# Mutating a minibinder against a Mesorhizobium HEAT repeat domain-containing protein

Target sequence: MGKPLFAMTDLFEAMRLSAEDSETAHLFFSEGGKILLPLGKSTNAMTGPEMLQRLMSPSDDDNGALANDFLSELGKTVPLESLRLLLISGNARTRATGAFLATFQNQNISSMVGELAALLADDNPRTRFDAVESILRCSTRGDGDYLAQALFALADEHEGVRMGAIQFVRFAKDWQLKFARQRAASLRPGTPFSSIAEISGQWRDDASGAIRAMLDHAEPVVRRYGLGLAGRARLVVVDAYIEWAQTSADPEISKLATDCLEHNQISQHAVWHSSLPAAARPRPDRKRARR

Starting minibinder, 84 residues: MNMRPLTLESAYSYDPRERFAFKVALQAAYQVIKKGGKKETRFFIRIKDGDDDIIYVLVFAREKDGMLEAQIYQITEEEEEELQ

Predicted structure:
């Protein structure tokens, strides 16, 4: 029965609020399996360029439907390069909208990776989260410094941003993770990022050893990286390493591992995500899958 | 048929590919219903995320009392062929 919240940007807020134990989440999703979303006010009389102008100067009565409507105009009636204007705006709501829109893109915004990396320092944790996700999706082989900056989000003050960084480690291609790790250690020597690089080198041919060493490490940043590694397996059933993380004394790690195990019972994604070489892959416990 | 539902939990997924598939499918349903003027529809989406494999998605969407009502499923290539 309850009335769901509005628009895709409102949906993103509901997602964040639900992770933070919000009362409004139940109103948004009142029926299991079905998604209910208000359609909001019509923007049929508004051109793409007009939508861009309004996103650049947002008003209090903007309920997020404009960003959703604008998404279909971007790259059609409005050049894709216009997204850059949102990302570099002096207006915090405009930057958050730009970061949100970037998460719908891929390699087609690779030229904007520097602007996205600048958002890793944004005051708004939602903007930082979307920047990590966008960099994962749009980075190229020349972007080692930006990949390292995304990896630094393992140390972010906000739990949601750290979660995004752990998933960055989990889902990065092998070359992305290697460049991120190497550049992070180079840019921040004498920090936990040096330890990540050292352990990775020490255990180069033994993924299970690397994962265990990182999950048991004294530094929380290294443990978070280890959880990301535990999730990288490209196997039909790959719960053994995440089960190690589930028993962690670090409550952030054990909670995230539990959430990941729930995911992995539908883990067809793990088969098509991993690109680890066979020699470096964790040995699977083929009989473990959460139901 | 083992269609995997994408639900609100998918929107909170720590898996960015599941979040992406959910967001793209919901946005597509929104556009077809709101801007396309459809009252009810069923369609397939194939989502390609960089160099990764294609994610196959089936969407049911309708307008009901000013609301978008959607049911979204991740499916296999074989299931897409069977459902047409």
């Amino acid at each position: 029965m309850g009335k769901p919240l509005f628009a895709m940007t409102d949906l993103f807020e509901a997602m964040r609020l639900s992770a933070e134990d919000s009362e409004t989440a139940h109103l948004f999703f009142s029926e299991g399996g079905k998604i209910l979303l208000p359609l909001g006010k019509s923007t049929n009389a508004m051109t793409g360029p007009e939508m861009l102008q309004r996103l650049m100067s947002p008003s209090d009565d903007d309920n997020g439907a404009l960003a959703n409507d604008f998404l279909s105009e971007l790259g059609k009636t409005v050049p894709l390069e216009s997204l850059r204007l949102l990302l570099i705006s002096g207006n915090a709501r405009t930057r958050a909208t730009g970061a949100f829109l970037a998460t719908f893109q891929n390699q087609n915004i690779s030229s904007m990776v520097g602007e996205l990396a600048a958002l890793l320092a944004d005051d708004n944790p939602r903007t930082r989260f979307d920047a990590v996700e966008s960099i994962l999706r749009c980075s190229t082989r020349g972007d080692g410094d930006y990949l390292a900056q995304a990896l630094f989000a393992l140390a972010d003050e906000h739990e949601g941003v750290r979660m995004g960084a752990i998933q960055f480690v989990r889902f990065a291609k092998d070359w992305q993770l290697k460049f991120a790790r190497q550049r992070a250690a180079s840019l921040r020597p004498g920090t936990p990022f040096s330890s990540i690089a050292e352990i990775s080198g020490q255990w180069r041919d033994d993924a299970s050893g690397a994962i265990r060493a990182m999950l048991d490490h004294a530094e929380p940043v290294v443990r978070r990286y280890g959880l990301g590694l535990a999730g990288r397996a490209r196997l039909v059933v790959v719960d053994a390493y995440i089960e190690w993380a589930q028993t962690s004394a670090d409550p952030e790690i054990s909670k995230l591992a539990t959430d990941c195990l729930e995911h992995n019972q539908i883990s067809q994604h793990a088969v098509w995500h991993s690109s680890l070489p066979a020699a470096a892959r964790p040995r699977p416990d083929r009989k473990r899958a959460r139901r | 048929m083992n269609m995997r539902p994408l639900t609100l939990e998918s929107a909170y997924s720590y898996d960015p590919r599941e979040r992406f598939a959910f967001k793209v499918a919901l946005q597509a349903a929104y556009q077809v219903i709101k801007k396309g003027g459809k009252k009810e529809t069923r369609f397939f989406i194939r989502i390609k995320d960089g160099d990764d494999d294609i994610i196959y998605v089936l969407v049911f969407a309708r307008e009901k009392d000013g609301m978008l009502e959607a049911q979204i499923y991740q499916i296999t290539e074989e299931e897409e062929e069977e459902l047409q």

In the starting model, binder helix 2 lay across target Phe104, Ile35 and Leu39, with polar contacts to target Asn68, Asp69, Ser72 and Glu73. Binder strand 3 paired with the target backbone at Ile35 and Leu37, and the binder loop before helix 2 reached target Gln167 and Asp259. Every structure and binding effect here was computed rather than measured, and is at best a plausible estimate.

## p.Gln27Asn + p.Asp51Glu

The p.Gln27Asn + p.Asp51Glu mutant versus the starting design: the mutant was predicted to bind tighter. In helix 2, Gln27 had hydrogen-bonded to the backbone of target Asn68 and touched target Leu71 and Phe104. The shorter Asn kept only Phe104.

At loop position 51, Glu rested against target Gln107, and the salt bridge to target Lys173 passed from binder Asp51 to Asp53. The binder shifted, and its Lys48 gained a backbone hydrogen bond to target Asn106. Neither mutation could be credited alone, and both entered the current lead.

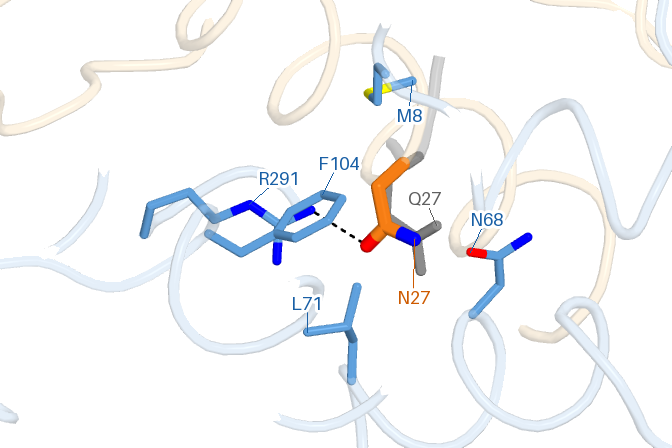
Close-up of p.Gln27Asn, with the old side chain gray, the new one orange, and target residues including Asn68, Leu71 and Phe104 blue. Here and below, any dashes link polar atoms that lie close in one sampled model; a bond that most other predictions lack is treated as absent in the text.

## p.Lys34His

Assessed p.Lys34His; in the model, the binder fell far short of the current lead. Binder Lys34, in helix 2, had formed a salt bridge with target Asp69 and a hydrogen bond to the backbone of target Leu39. The mutant could not be placed reliably, so its contacts were unknown. Histidine, shorter and mostly uncharged, probably could not replace those links. Lys was retained.

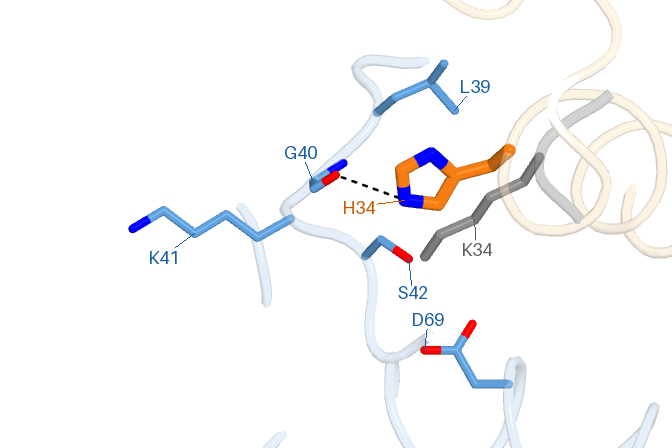
The p.Lys34His mutation with target Leu39, Lys41 and Asp69.

## p.Gln84Arg

The p.Gln84Arg mutant was expected to bind about as well as the current lead. Neither residue made a lasting target contact from the binder's C-terminus, so the added charge apparently had no partner. Elsewhere, binder Tyr30 met target Leu37 while binder Arg4 left target Val271. The mutation was not kept.

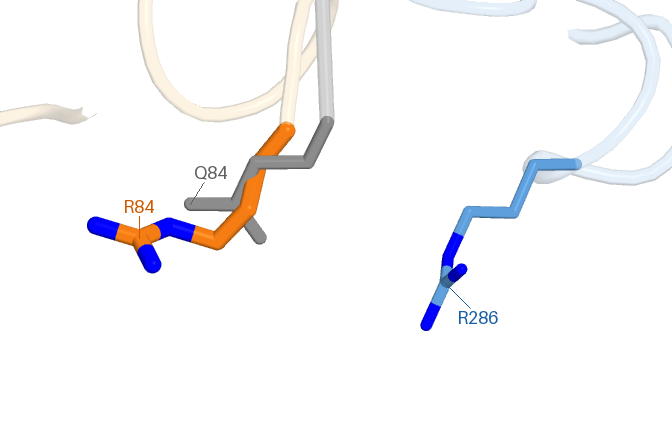
The p.Gln84Arg mutation with target Arg286.

## p.Gln31Asp

In the computational screen, p.Gln31Asp was predicted to strengthen binding. From helix 2, Gln31 had hydrogen-bonded to the backbone of target Asn68 and leaned on target Ser72. Asp instead hydrogen-bonded to that serine, suggesting that a short carboxylate suited the nearby hydroxyl. Binder Lys34 also regained packing against target Leu39, while binder Glu51 left target Gln107. Asp31 joined the current lead.

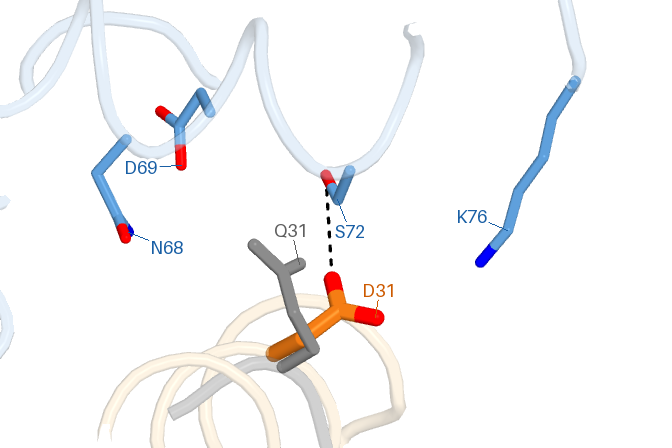
The p.Gln31Asp mutation with target Asn68, Asp69, Ser72 and Lys76.

## p.Ala70Val

Swapping in p.Ala70Val left a weaker predicted binder. Both Ala and Val made the strand 3 backbone hydrogen bond with target Ile35, and the larger side chain added no contact. The binder moved, losing links from its Glu18, Ile33 and Gly50 to target His263, Leu39 and Asn106, respectively. These distant losses may have mattered more than local fit. Ala70 stayed.

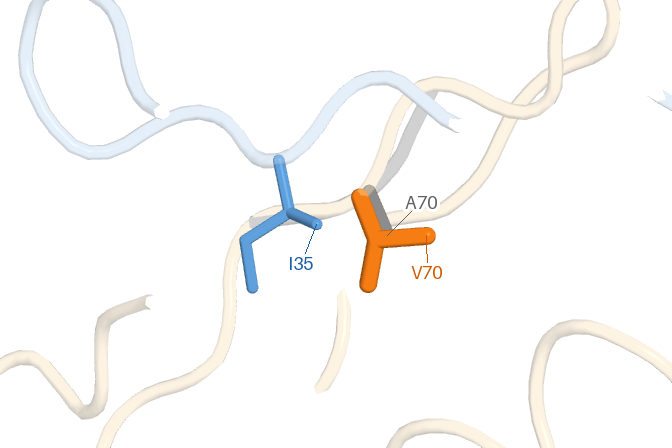
The p.Ala70Val mutation with target Ile35.

## p.Gly50Trp

Logged p.Gly50Trp against the current lead: computed to be worse. Binder Gly50 had made a backbone hydrogen bond from its loop to target Asn106. Trp lost it and lay against target Arg137 and Phe171. As the binder repositioned, its Asp31 also lost the hydrogen bond to target Ser72. The added packing apparently did not repay the lost polar contacts, and the loop may have needed glycine's flexibility. The mutant was dropped.

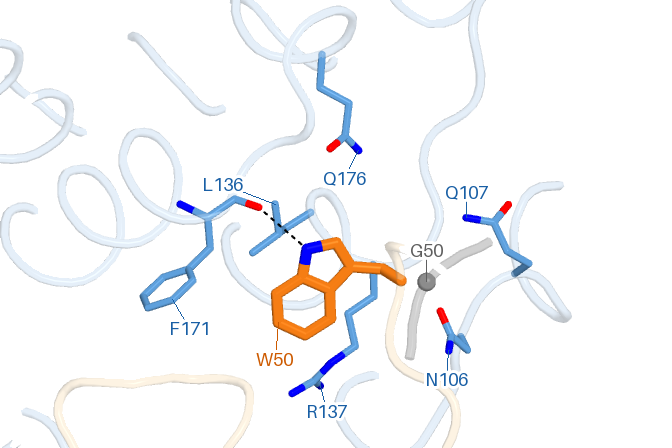
The p.Gly50Trp mutation with target Asn106, Arg137 and Phe171.

## p.Tyr30Phe + p.Glu82Gln

The p.Tyr30Phe + p.Glu82Gln mutant versus the current lead: predicted binding was weaker. In helix 2, Phe30 touched target Leu39 and Asn68 just as Tyr had. Position 82, in helix 3, had no stable target contact in either form. The shifted binder gained packing around target Trp272 but lost hydrogen bonds to target Gln167 and Asn106.

The missing hydroxyl was a possible cause, since binder Tyr30 had hydrogen-bonded to target Asp69 in the starting model. That bond was not seen in the current lead, however, and the mutations were not separated. Neither was kept.

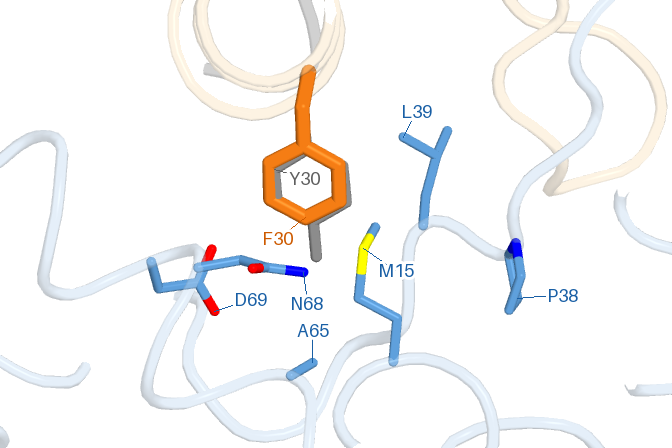
The p.Tyr30Phe mutation with target Leu39, Asn68 and Asp69.

## p.Tyr14Arg

Assessed p.Tyr14Arg; the binder was predicted to outperform the current lead. In the loop before helix 2, Tyr14 had nestled among target Met163, Arg170, Cys260 and His263. Arg preserved the Met163 contact and a backbone hydrogen bond to target Gln167, and added a salt bridge with target Asp259. That pairing may have helped, as may a shift that brought binder Leu6 and Glu18 against target Trp272. Arg14 was carried forward.

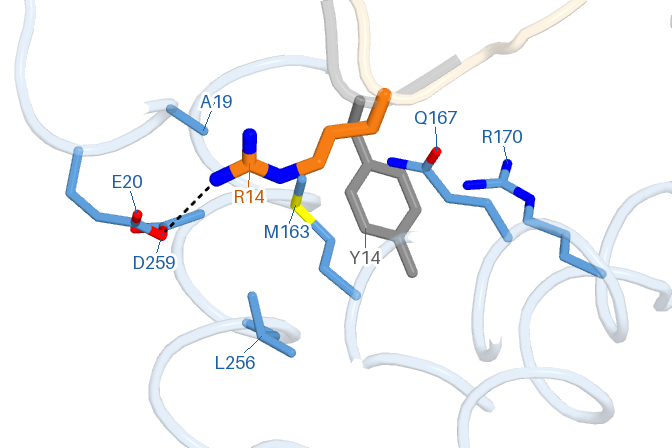
The p.Tyr14Arg mutation with target Met163, Gln167 and Asp259.

## p.Asn27Gln

The p.Asn27Gln mutant was expected to bind more tightly than the current lead. Binder Asn27 had been touching target Met8, Leu71 and Phe104. Gln kept the latter two and hydrogen-bonded to both the backbone and side chain of target Asn68, presumably because its extra methylene gave the amide enough reach from helix 2.

The reversion was adopted. It suggested that the earlier gain from p.Gln27Asn + p.Asp51Glu had come from Glu51, or that later mutations had altered what position 27 needed.

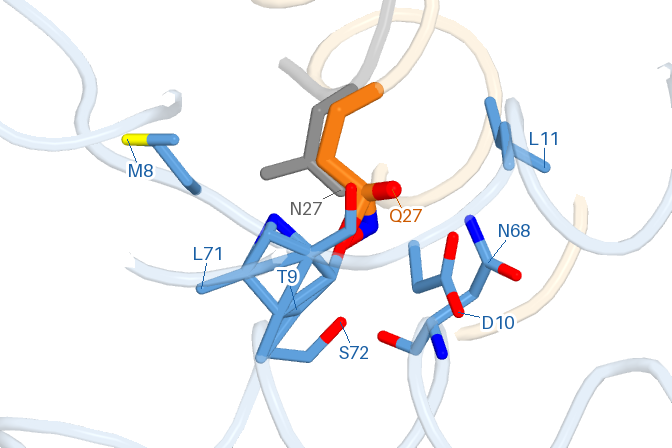
The p.Asn27Gln mutation with target Met8, Asn68 and Leu71.

## p.Ala70Val, revisited

In this background, the screen predicted that p.Ala70Val would leave binding essentially unchanged. The strand 3 backbone bond to target Ile35 again survived, although a shift separated binder Leu26 from that residue and binder Arg4 from target Trp272. The contacts did not explain why valine cost less this time. It had helped in neither background, and Ala70 remained.

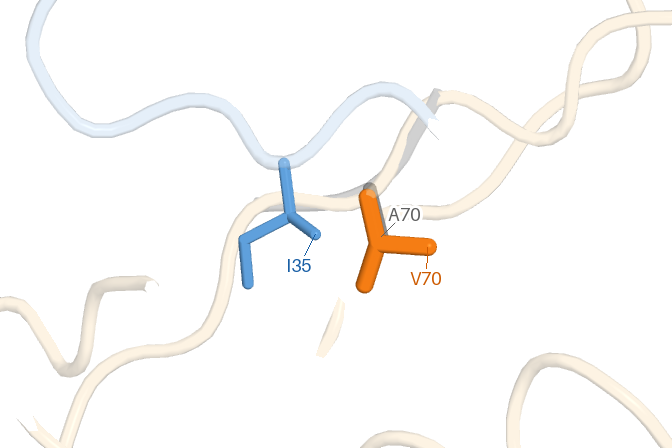
The p.Ala70Val mutation beside target Ile35.

## p.Leu8Gln + p.Asp49Gln

Swapping in p.Leu8Gln + p.Asp49Gln gave a binder modelled as weaker than the current lead. Leu8, in helix 1, had covered target Phe28, Phe29 and Ile35, whereas polar Gln reached only Phe29. In strand 1, Asp49 had formed a salt bridge with target Arg137, and neutral Gln merely grazed target Trp272. Either the reduced hydrophobic packing or the lost charge pair could have been responsible. Both mutations were discarded.

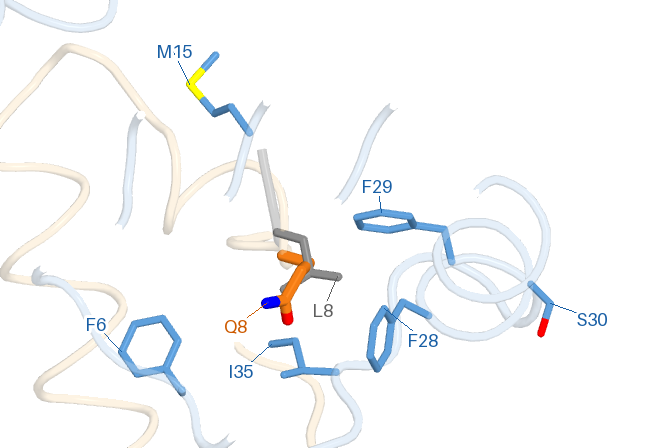
The p.Leu8Gln mutation with target Phe28, Phe29 and Ile35.

## p.Glu18Pro + p.Gly66Ser

Logged p.Glu18Pro + p.Gly66Ser against the current lead: computed to be far worse. Binder Glu18 had brushed target His263 and Trp272, and Pro held no consistent contact. At loop position 66, Ser preserved glycine's backbone hydrogen bond with target Leu39. The binder shifted, and its Arg4 left target Ala270 and Trp272.

The small local changes hardly explained so large a drop. Proline may have distorted helix 2, or serine may have strained the loop before strand 3. Neither was retained.

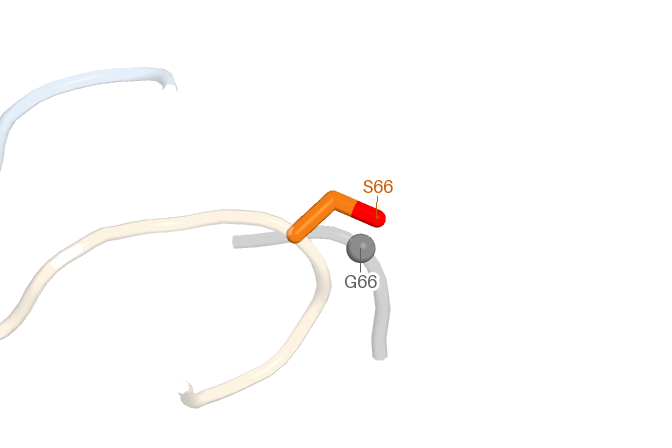
The p.Gly66Ser mutation, with no target residue near enough to be drawn.

## p.Pro5Gln + p.Arg14Gln

The p.Pro5Gln + p.Arg14Gln mutant versus the current lead: predicted binding was tighter. In the N-terminal loop, Pro5 had lacked a stable partner, while Gln touched target Gly33 and hydrogen-bonded to its backbone. Binder Gln14 gave up target Met163 but kept the backbone bond to target Gln167 and packing against target Asp259.

By this stage Arg14 had shown no salt bridge, so its charge may have been dispensable. The new bond from position 5 was a plausible contributor, though not isolated. Both mutations were adopted.

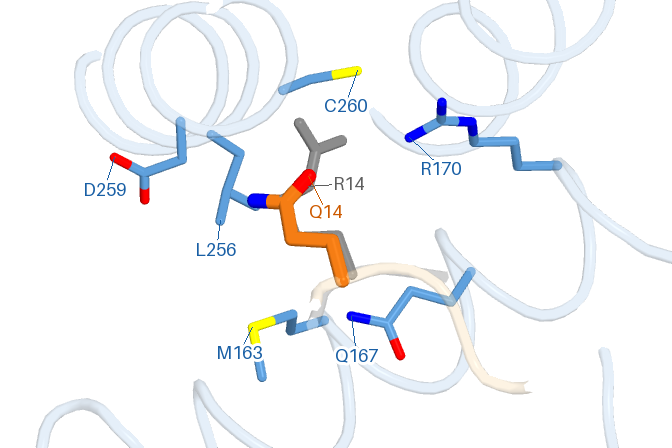
The p.Arg14Gln mutation with target Met163, Gln167 and Asp259.

## p.Val24Trp + p.Gln27Met

Assessed p.Val24Trp + p.Gln27Met; the binder was predicted to underperform the current lead by a wide margin. Both positions lay in helix 2. Trp24 kept valine's contact with target Phe104, bonded to that residue's backbone and reached target Leu71. Met27 still touched both residues but lost glutamine's hydrogen bonds to target Asn68. Crowding by tryptophan, loss of the amide, or both may have caused the drop. The pair was rejected.

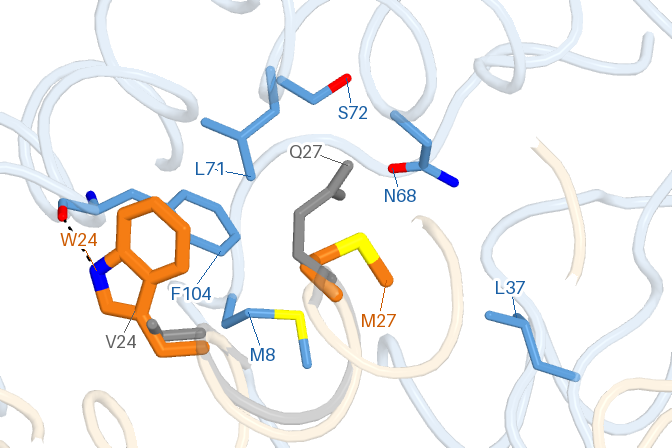
The p.Val24Trp + p.Gln27Met mutations with target Asn68, Leu71 and Phe104.

## The final design

The best design was the p.Pro5Gln + p.Arg14Gln mutant. Relative to the start it carried p.Pro5Gln + p.Tyr14Gln + p.Gln31Asp + p.Asp51Glu, and it was predicted to bind far better, with a confidently modelled interface.

Final sequence: MNMRQLTLESAYSQDPRERFAFKVALQAAYDVIKKGGKKETRFFIRIKDGEDDIIYVLVFAREKDGMLEAQIYQITEEEEEELQ

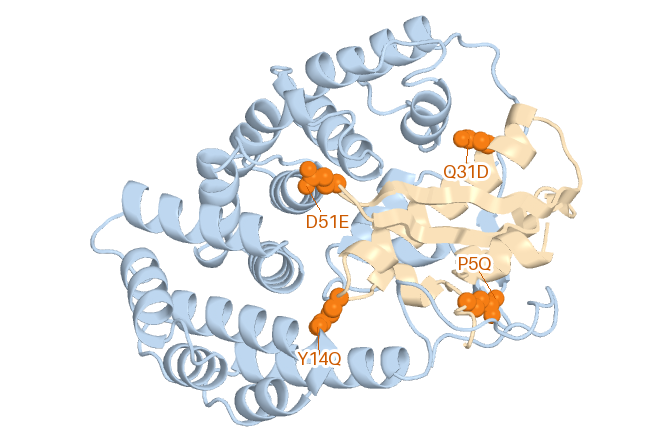
The whole final complex, with the target pale blue, the binder pale orange and side chains differing from the start as orange spheres.

## What this target wants from a binder

The predictions favored a helix 2 that combined hydrophobic packing with well-placed polar groups. Binder Phe20 and Val24 covered target Phe104, while binder Phe22, Leu26 and Tyr30 lay along target Ile35 and Leu39. Single mutations supported Gln27 for reaching target Asn68, a short Asp31 for target Ser72, and a long, positive Lys34 for target Asp69.

Around that helix, the favored designs paired binder Gly66, Leu68 and a small Ala70 with the target backbone. They kept hydrophobic Leu8 beside target Phe28, acidic Asp49 beside target Arg137, and Gly50 beside target Asn106. Binder position 14 held its backbone bond to target Gln167 with every residue tried, and Arg and Gln both appeared in improved designs. The best also placed a hydrogen-bond donor, Gln5, near target Gly33.

The predictions argued against histidine at binder position 34, tryptophan at 50 and valine at 70. Less certainly, because the evidence came from paired mutations, they disfavored a polar residue at 8, proline at 18, bulk at 24, serine at 66, and removal of the amide at 27, hydroxyl at 30 or charge at 49. New packing tended not to pay when existing hydrogen bonds were lost along with it.